# Side-chain replacements in a minibinder against a Tenacibaculum acid protease

The target was an acid protease from Tenacibaculum.

Target sequence: MKITIYFLLALIITSCVKNTKYPFKLEKELIKTGFIKTSIEKETTGHIILSVKINEKKARFVFDTGASNSVIDENQKERLNINAAISDIVATGAGRTDIPIAIAKNVKLEINSLLLDNKEFIVMNLDHVNLAIMDYNGQSVDGIIGSDILTEINAIIDYNDLNIFIK

Starting binder sequence: GEKYILPFKATANGKEYELEVEVDDDDDSEALEKILEKAGELAKKNKAKEVEVEFEDEDGDEYEWEVKFNKNGKPMQIYLKRKKSKKN

Predicted structure:
């Protein structure tokens, strides 16, 4: 009995060779499952910008996954047809500071071909943010997309190719 | 379709796990779903808000995903990064 034959049989009988070279094409999988791909921008400050429409008006929004709520700059209320009302202060946890919060309701948000009606945004002054951006020769932003919207649209952010996938 | 094994590394709260998923090459969405499911289980087990996932594709390109999960292990945000190719 030849050792060569026995060795080949042992290779066949041993555990399956794991294939680490699966031809994984993430974008193809996302599109197949109904995601929409749209471009994002990286500003000179390192911020990630998404172009959207707010009430059918063009707007620039920064991504901030650390923000629980999405925000519209109060300086843009007239241009974006935003009506904001002061709401009651929610004392979170310890009852620290009572801060009046303006809320815009019934906002229409459009990202590429994805339309979201009846969105709520916190409305506040973003001058501090925009002054910092402009000090680095960046373009000002009209708002912040936070985790509330990012979760709703199932956002998958491709930081490499500067795309976002949403549905 | 053929079945493939895709090994990946997941890190939750500094703890590293070597995992794998079996995927059918006829169902391209299967890999993402299975990876996210296992990462979500680790997030729950470790009470972690984020899990880093690392794997290598067929060309030897390395990827790093950062996934944020809610308390139920459902993905909230997914950041897809591609590390530089290690091809010489």
């Amino acid at each position: 009995m030849k050792i060569t034959i026995y060795f080949l049989l042992a290779l066949i009988i041993t555990s399956c060779v794991k294939n680490t070279k699966y031809p994984f094409k993430l974008e193809k999988e996302l599109i197949k499952t109904g995601f929409i791909k749209t471009s994002i921008e990286k500003e000179t400050t390192g911020h990630i910008i998404l172009s959207v429409k707010i009430n059918e008006k063009k707007a620039r929004f920064v991504f901030d996954t650390g923000a629980s709520n999405s925000v519209i700059d109060e300086n843009q209320k007239e241009r974006l047809n935003i009506n904001a009302a002061i709401s009651d202060i929610v004392a979170t946890g310890a009852g620290r500071t009572d801060i009046p919060i303006a809320i815009a309701k019934n906002v229409k948000l459009e990202i590429n071909s994805l339309l979201l009606d009846n969105k709520e945004f916190i409305v506040m002054n973003l001058d501090h943010v925009n002054l910092a951006i402009m000090d680095y020769n960046g373009q000002s932003v009209d708002g912040i997309i936070g985790s509330d919207i990012l979760t709703e649209i199932n956002a998958i952010i491709d930081y490499n190719d500067l795309n976002i996938f949403i549905k | 379709g053929e079945k493939y094994i895709l090994p990946f590394k997941a890190t939750a709260n500094g703890k590293e796990y070597e995992l794998e998923v079996e995927v059918d090459d006829d169902d391209d969405s299967e890999a993402l779903e299975k990876i996210l499911e296992k990462a979500g289980e680790l997030a729950k087990k470790n009470k972690a808000k984020e899990v880093e996932v690392e794997f290598e594709d067929e060309d030897g390109d390395e990827y790093e995903w950062e996934v944020k999960f809610n308390k139920n292990g459902k993905p909230m945000q997914i950041y897809l990064k591609r590390k530089k190719s290690k091809k010489n």

Every structure and outcome here was computed, and none has been confirmed by experiment.

## Y79W

Replacing Y79 with tryptophan, in the binder's fifth strand, was predicted to leave binding about the same. The tyrosine had hydrogen-bonded to target T65 and rested against both T65 and I157. Tryptophan offers a larger ring without the hydroxyl, but the variant could not be placed reliably on the target, so its contacts could not explain the tie. The starting design remained the reference, the design to beat.

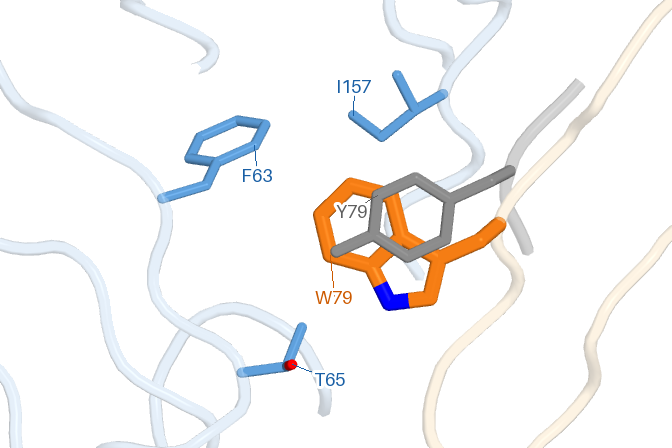
Y79W near target F63, T65 and I157, with the old side chain in gray, the new one in orange and target residues in blue. Dashes in these pictures mark polar contacts in a single prediction; only those that persist from model to model count as bonds in the text.

## L6F/L32F

Phenylalanines in place of L6 in the first strand and L32 in the first helix were predicted to improve binding. L6 had made no consistent contact, and L32 had only grazed target F24, E29 and L30. Now F6 lay against target Y22 and F24, while F32 met F24 and L26.

The larger rings probably covered this aromatic, hydrophobic patch more fully, although their separate shares were unknown. The gain came even though binder K68 and Y79 lost their hydrogen bonds to target T65. This variant became the reference.

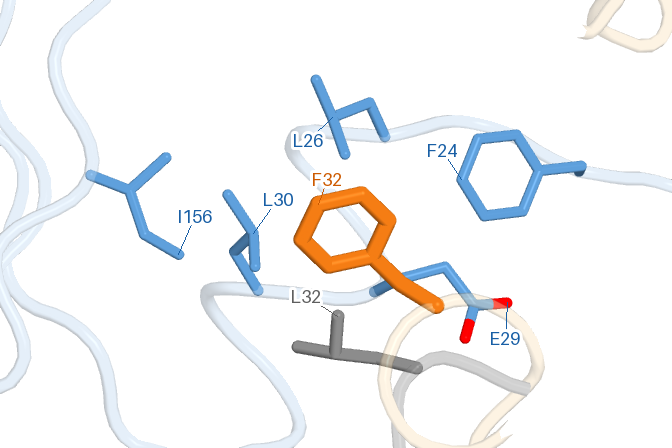
L32F beside target F24, L26, E29, L30 and I156.

## L80N

With asparagine at position 80 in the fifth strand, the design was expected to be a much weaker binder. L80 had paired its backbone with target I157, touched D158 and made a backbone hydrogen bond to N160. The variant gave no dependable binding arrangement. Asparagine is polar and a poorer strand former than leucine, so it may have unsettled the pairing between the two proteins' strands. Leucine stayed.

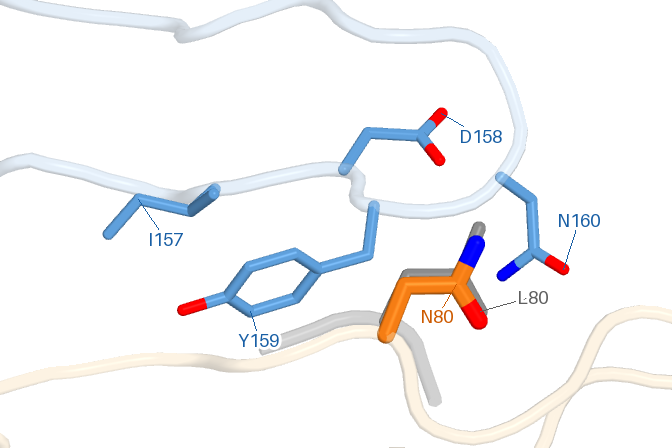
L80N, overlaid on the earlier design's pose, with target I157, D158, Y159 and N160.

## E22Y

Changing binder E22, in the second strand, to tyrosine was predicted to impair binding severely. The glutamate had formed a salt bridge with target K18, which a neutral tyrosine cannot reproduce. Losing that charge pair may have contributed, but the variant's placement was too uncertain to account for so large a drop. The replacement was discarded.

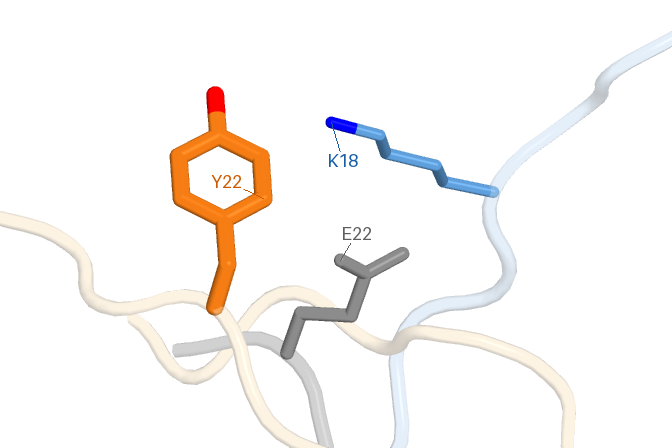
Binder E22Y next to target K18.

## F32I

Isoleucine at helix position 32 was predicted to diminish binding. F32 had sat against target F24 and L26, whereas the variant had no trustworthy position on the target. Isoleucine is also hydrophobic, but it is smaller and branches close to the backbone, which suggested that reach and shape mattered here too. The reference kept F32.

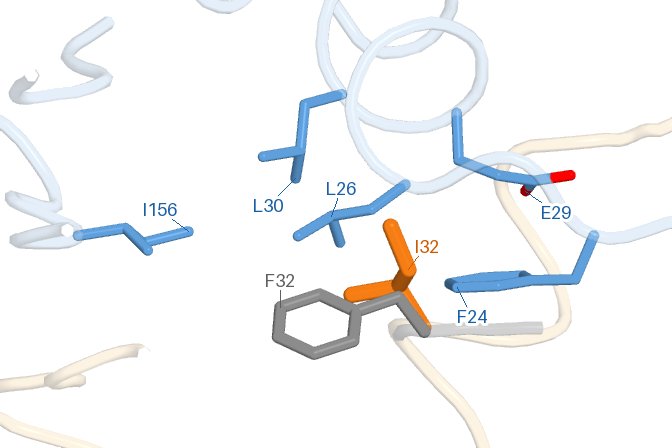
F32I, overlaid on the earlier design's pose, with target F24, L26, E29, L30 and I156.

## Q77W

Tryptophan in place of Q77, in the fifth strand, was predicted to boost binding. In the reference, the glutamine had only brushed target S147. The indole ring lay against T65, S147 and A155, and probably buried surface that the narrow, polar glutamine had left open.

Elsewhere, binder D28 gained a salt bridge with target K32, and binder S29 came against target T33. W77 was carried forward.

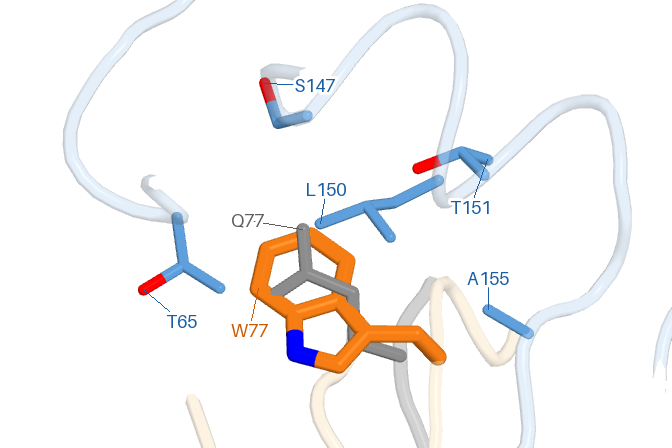
Q77W with target T65, S147, L150, T151 and A155, the old binder overlaid on the new pose.

## Y63R

The variant with arginine for Y63, in the fourth strand, was expected to be a weaker binder. The tyrosine had leaned on target L26, while the arginine found no lasting partner. A charged group is plausibly a poor substitute for a ring beside a leucine.

Binder I5 gained backbone hydrogen bonds to target N19 and K21, but binder Y4 and V23 both lost touch with target Y22. The reference was unchanged.

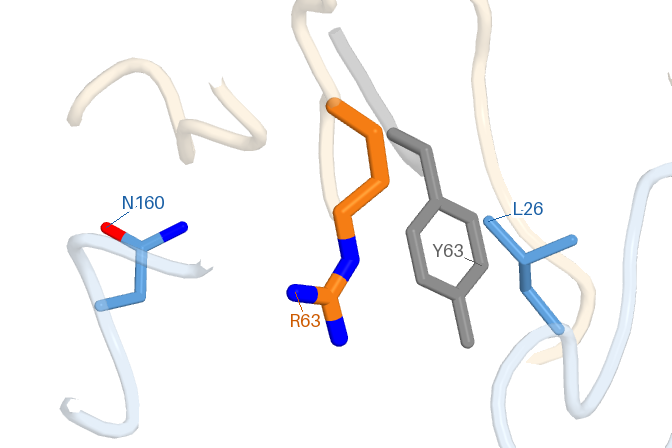
Y63R near target L26 and N160.

## D28Q

Exchanging the loop residue D28 for glutamine was predicted to impair binding. The aspartate's salt bridge with target K32 disappeared, and the neutral glutamine instead hydrogen-bonded to the backbone of target Y22 and touched P23.

The binder shifted, pulling its F6 away from target F24 and its V23 and A31 away from target Y22. The negative charge may have helped hold the binder where those hydrophobic contacts could form. D28 was retained.

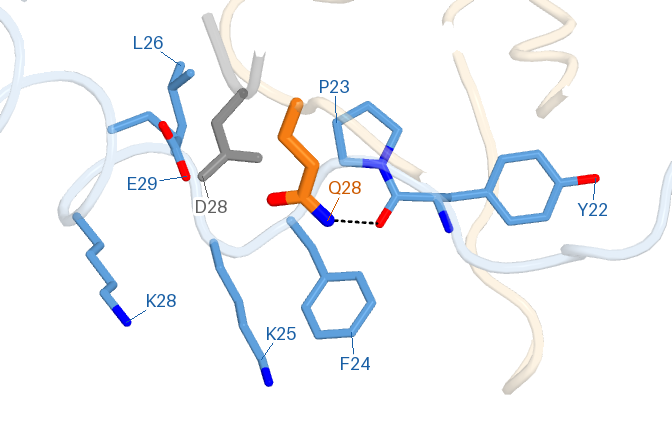
D28Q among target Y22, P23, F24, K25, L26, K28 and E29.

## F55M/R82Y

Methionine for F55 in the third strand, together with tyrosine for R82 in the fifth, was predicted to diminish binding sharply. F55 had pressed against target F24, and M55 made no regular contact. Y82 formed a backbone hydrogen bond to target N160, which R82 had hardly reached.

The binder also moved, and its Y4 and V23 left target Y22. Removing a ring from beside F24 was a plausible cause, but neither replacement was tested alone. Neither was kept.

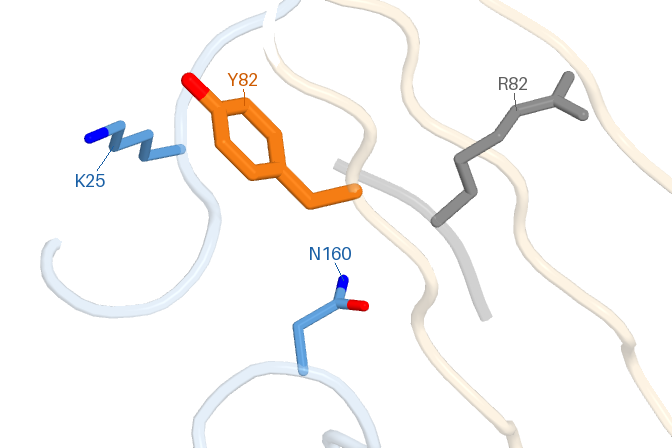
R82Y with target K25 and N160.

## F32N/Y63F

Combining asparagine at helix position 32 with phenylalanine at strand position 63 gave what was expected to be a far weaker binder. In the reference, F32 had nestled among target L26, L30 and I156, and Y63 had also touched L26. No reliable complex emerged for the variant.

Y63F removes only a hydroxyl, whereas F32N puts a small polar amide among hydrophobic neighbours. The latter was the likelier culprit, though this pair could not establish that. Both were dropped.

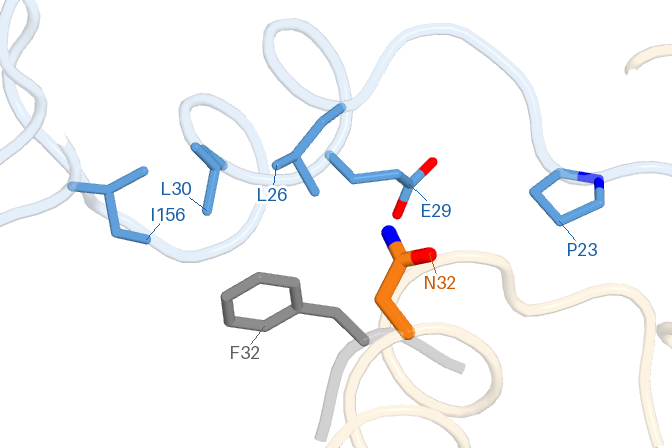
F32N beside target P23, L26, E29, L30 and I156.

## F6Y/D28L

Tyrosine at strand position 6 and leucine at loop position 28 were together predicted to impair binding. F6 had contacted target Y22 and F24, while Y6 lay along K21, Y22 and P23, away from F24. L28 gave up the salt bridge with target K32 and settled against P23, K25, L26 and E29.

As with D28Q, the binder shifted once the charge at 28 was gone. Its new contacts, including a salt bridge from binder D26 to target K21, apparently did not make up for the old ones. The reference stood.

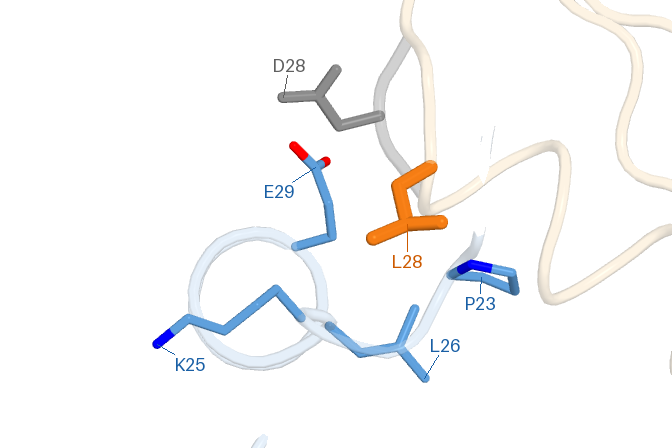
D28L with target P23, K25, L26 and E29, the old binder overlaid on the new pose.

## D25P/Y79T

With proline for the loop residue D25 and threonine for Y79 in the fifth strand, the design was expected to be a stronger binder. Position 25 had no persistent target contact before or after. Y79 had touched target I157 and Y159, and T79 touched only Y159, so the contacts did not explain the gain.

Proline may have stiffened the loop, and threonine's preference for strands may have supported the pairing with the target. Both replacements entered the reference, their individual effects unresolved.

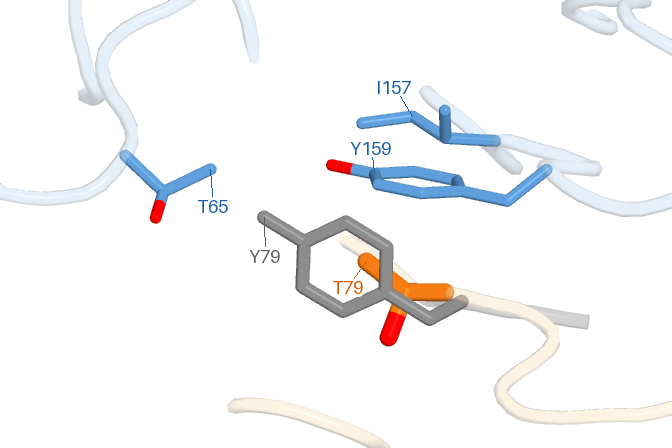
Y79T near target T65, I157 and Y159.

## F32R/W77Q

Arginine at helix position 32, with a return to glutamine at strand position 77, was predicted to diminish binding greatly. F32 had contacted target E29, L30, F35 and I156. R32 stayed beside E29 and L30 and formed a salt bridge with E29, but lost F35 and I156. W77 had spanned target T65, S147, L150 and A155, of which Q77 kept only T65.

Hydrophobic contact thus shrank at two sites, and the added charge pair seemed a poor trade. F32 and W77 remained in the reference.

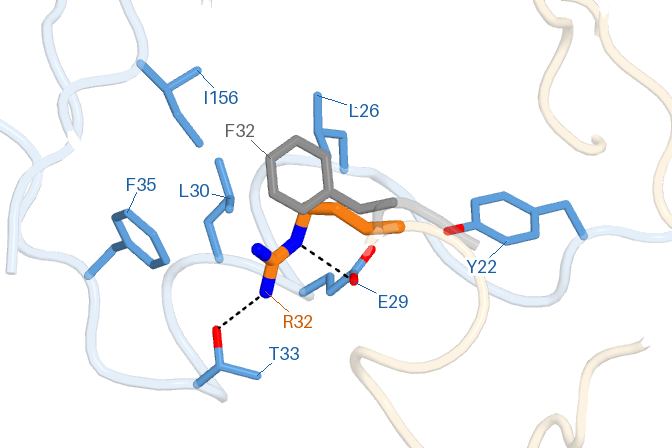
F32R among target Y22, L26, E29, L30, T33, F35 and I156.

## Y4K/T79F

Lysine for Y4 in the first strand, plus phenylalanine for T79 in the fifth, was predicted to impair binding heavily. Y4 had rested on target N19 and P23, whereas K4 ended up near target K25, where the positive charges probably repelled each other. F79 added target T65 and I157 to the existing Y159 contact.

The binder changed position, its D57 and D59 lost their salt bridges with target K25, and its F6 left target F24. Disruption around K25 was a reasonable explanation, although F79 could have contributed. The variant was set aside.

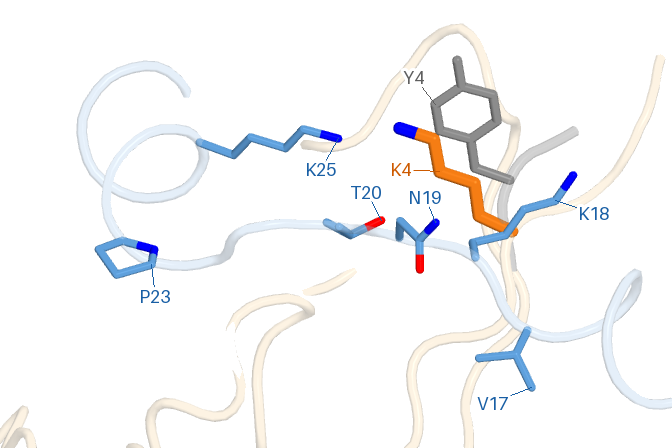
Y4K with target V17, K18, N19, T20, P23 and K25.

## K81R

Replacing K81 with arginine in the fifth strand was predicted to improve binding. The lysine had made only glancing contact with target N160, while the arginine lay against target Y159. Both are positive, so the benefit probably came from shape, since arginine's flat guanidinium group sits well on aromatic rings. Binder F32 also regained contact with target F24. This variant became the reference.

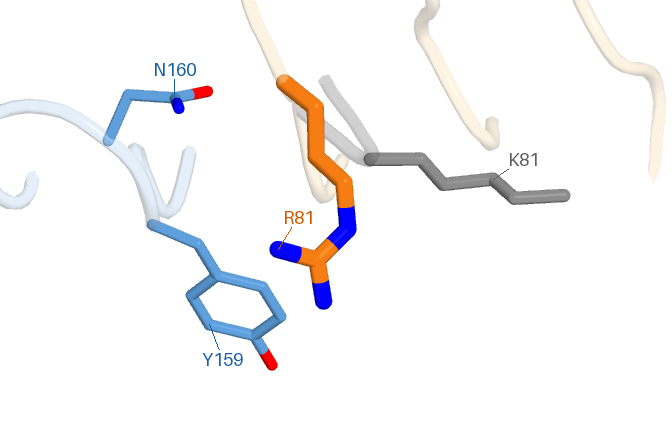
K81R beside target Y159 and N160.

## Y4F/L80R

The variant with phenylalanine at position 4 in the first strand and arginine at 80 in the fifth was expected to be a weaker binder. F4 kept the tyrosine's contacts with target T20 and Y22 but lost P23. R80 preserved the backbone pairing with target I157 and Y159, reached L26 and added a salt bridge with D158.

These mostly favorable-looking contacts did not explain the decline. The missing hydroxyl or the cost of bringing a charge near L26 might have been responsible. Neither replacement was adopted.

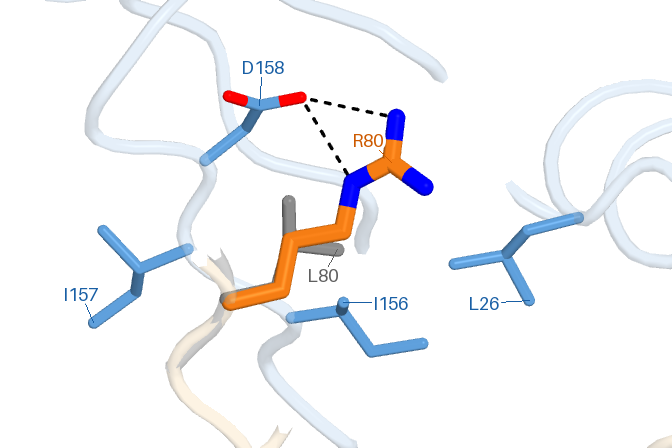
L80R near target L26, I156, I157 and D158.

## The final design: L6F/D25P/L32F/Q77W/Y79T/K81R

The best design overall was the K81R variant, which carried all six retained replacements. It was expected to be a much stronger binder than the starting design, and its interface was modelled with confidence.

Final binder sequence: GEKYIFPFKATANGKEYELEVEVDPDDDSEAFEKILEKAGELAKKNKAKEVEVEFEDEDGDEYEWEVKFNKNGKPMWITLRRKKSKKN

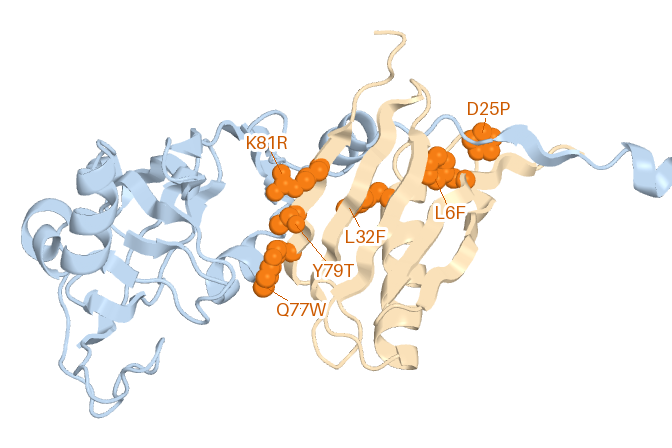
The whole final complex, with the target in pale blue, the binder in pale orange and the side chains that differ from the start as orange spheres.

## What this target wants from a binder

The predictions favored aromatic side chains around the target's Y22, F24 and L26, supplied by binder F6, F32, F55, Y63 and W65. Position 32 was the most thoroughly explored of these. Phenylalanine, which also reached target L30 and I156, outperformed isoleucine directly, and pairs containing asparagine or arginine there fared far worse.

The favored design also paired backbones on two fronts. Binder K3 and I5 ran along target K18, T20 and Y22, with tyrosine between them at position 4, while binder I78 and L80 ran along target A155, I157 and Y159. On that fifth strand, the predictions preferred a broad ring at 77, leucine at 80 and arginine at 81. Threonine sufficed at 79, though it was only introduced alongside P25.

Acidic binder residues met the target's lysines, with D28 facing K32, and D57 and D59 facing K25. The predictions argued against neutralizing binder D28 or putting tyrosine at binder 22, against removing rings from the hydrophobic patch, and, less directly, against a positive charge at binder position 4. New salt bridges or hydrogen bonds generally did not rescue variants that gave up the aromatic contacts.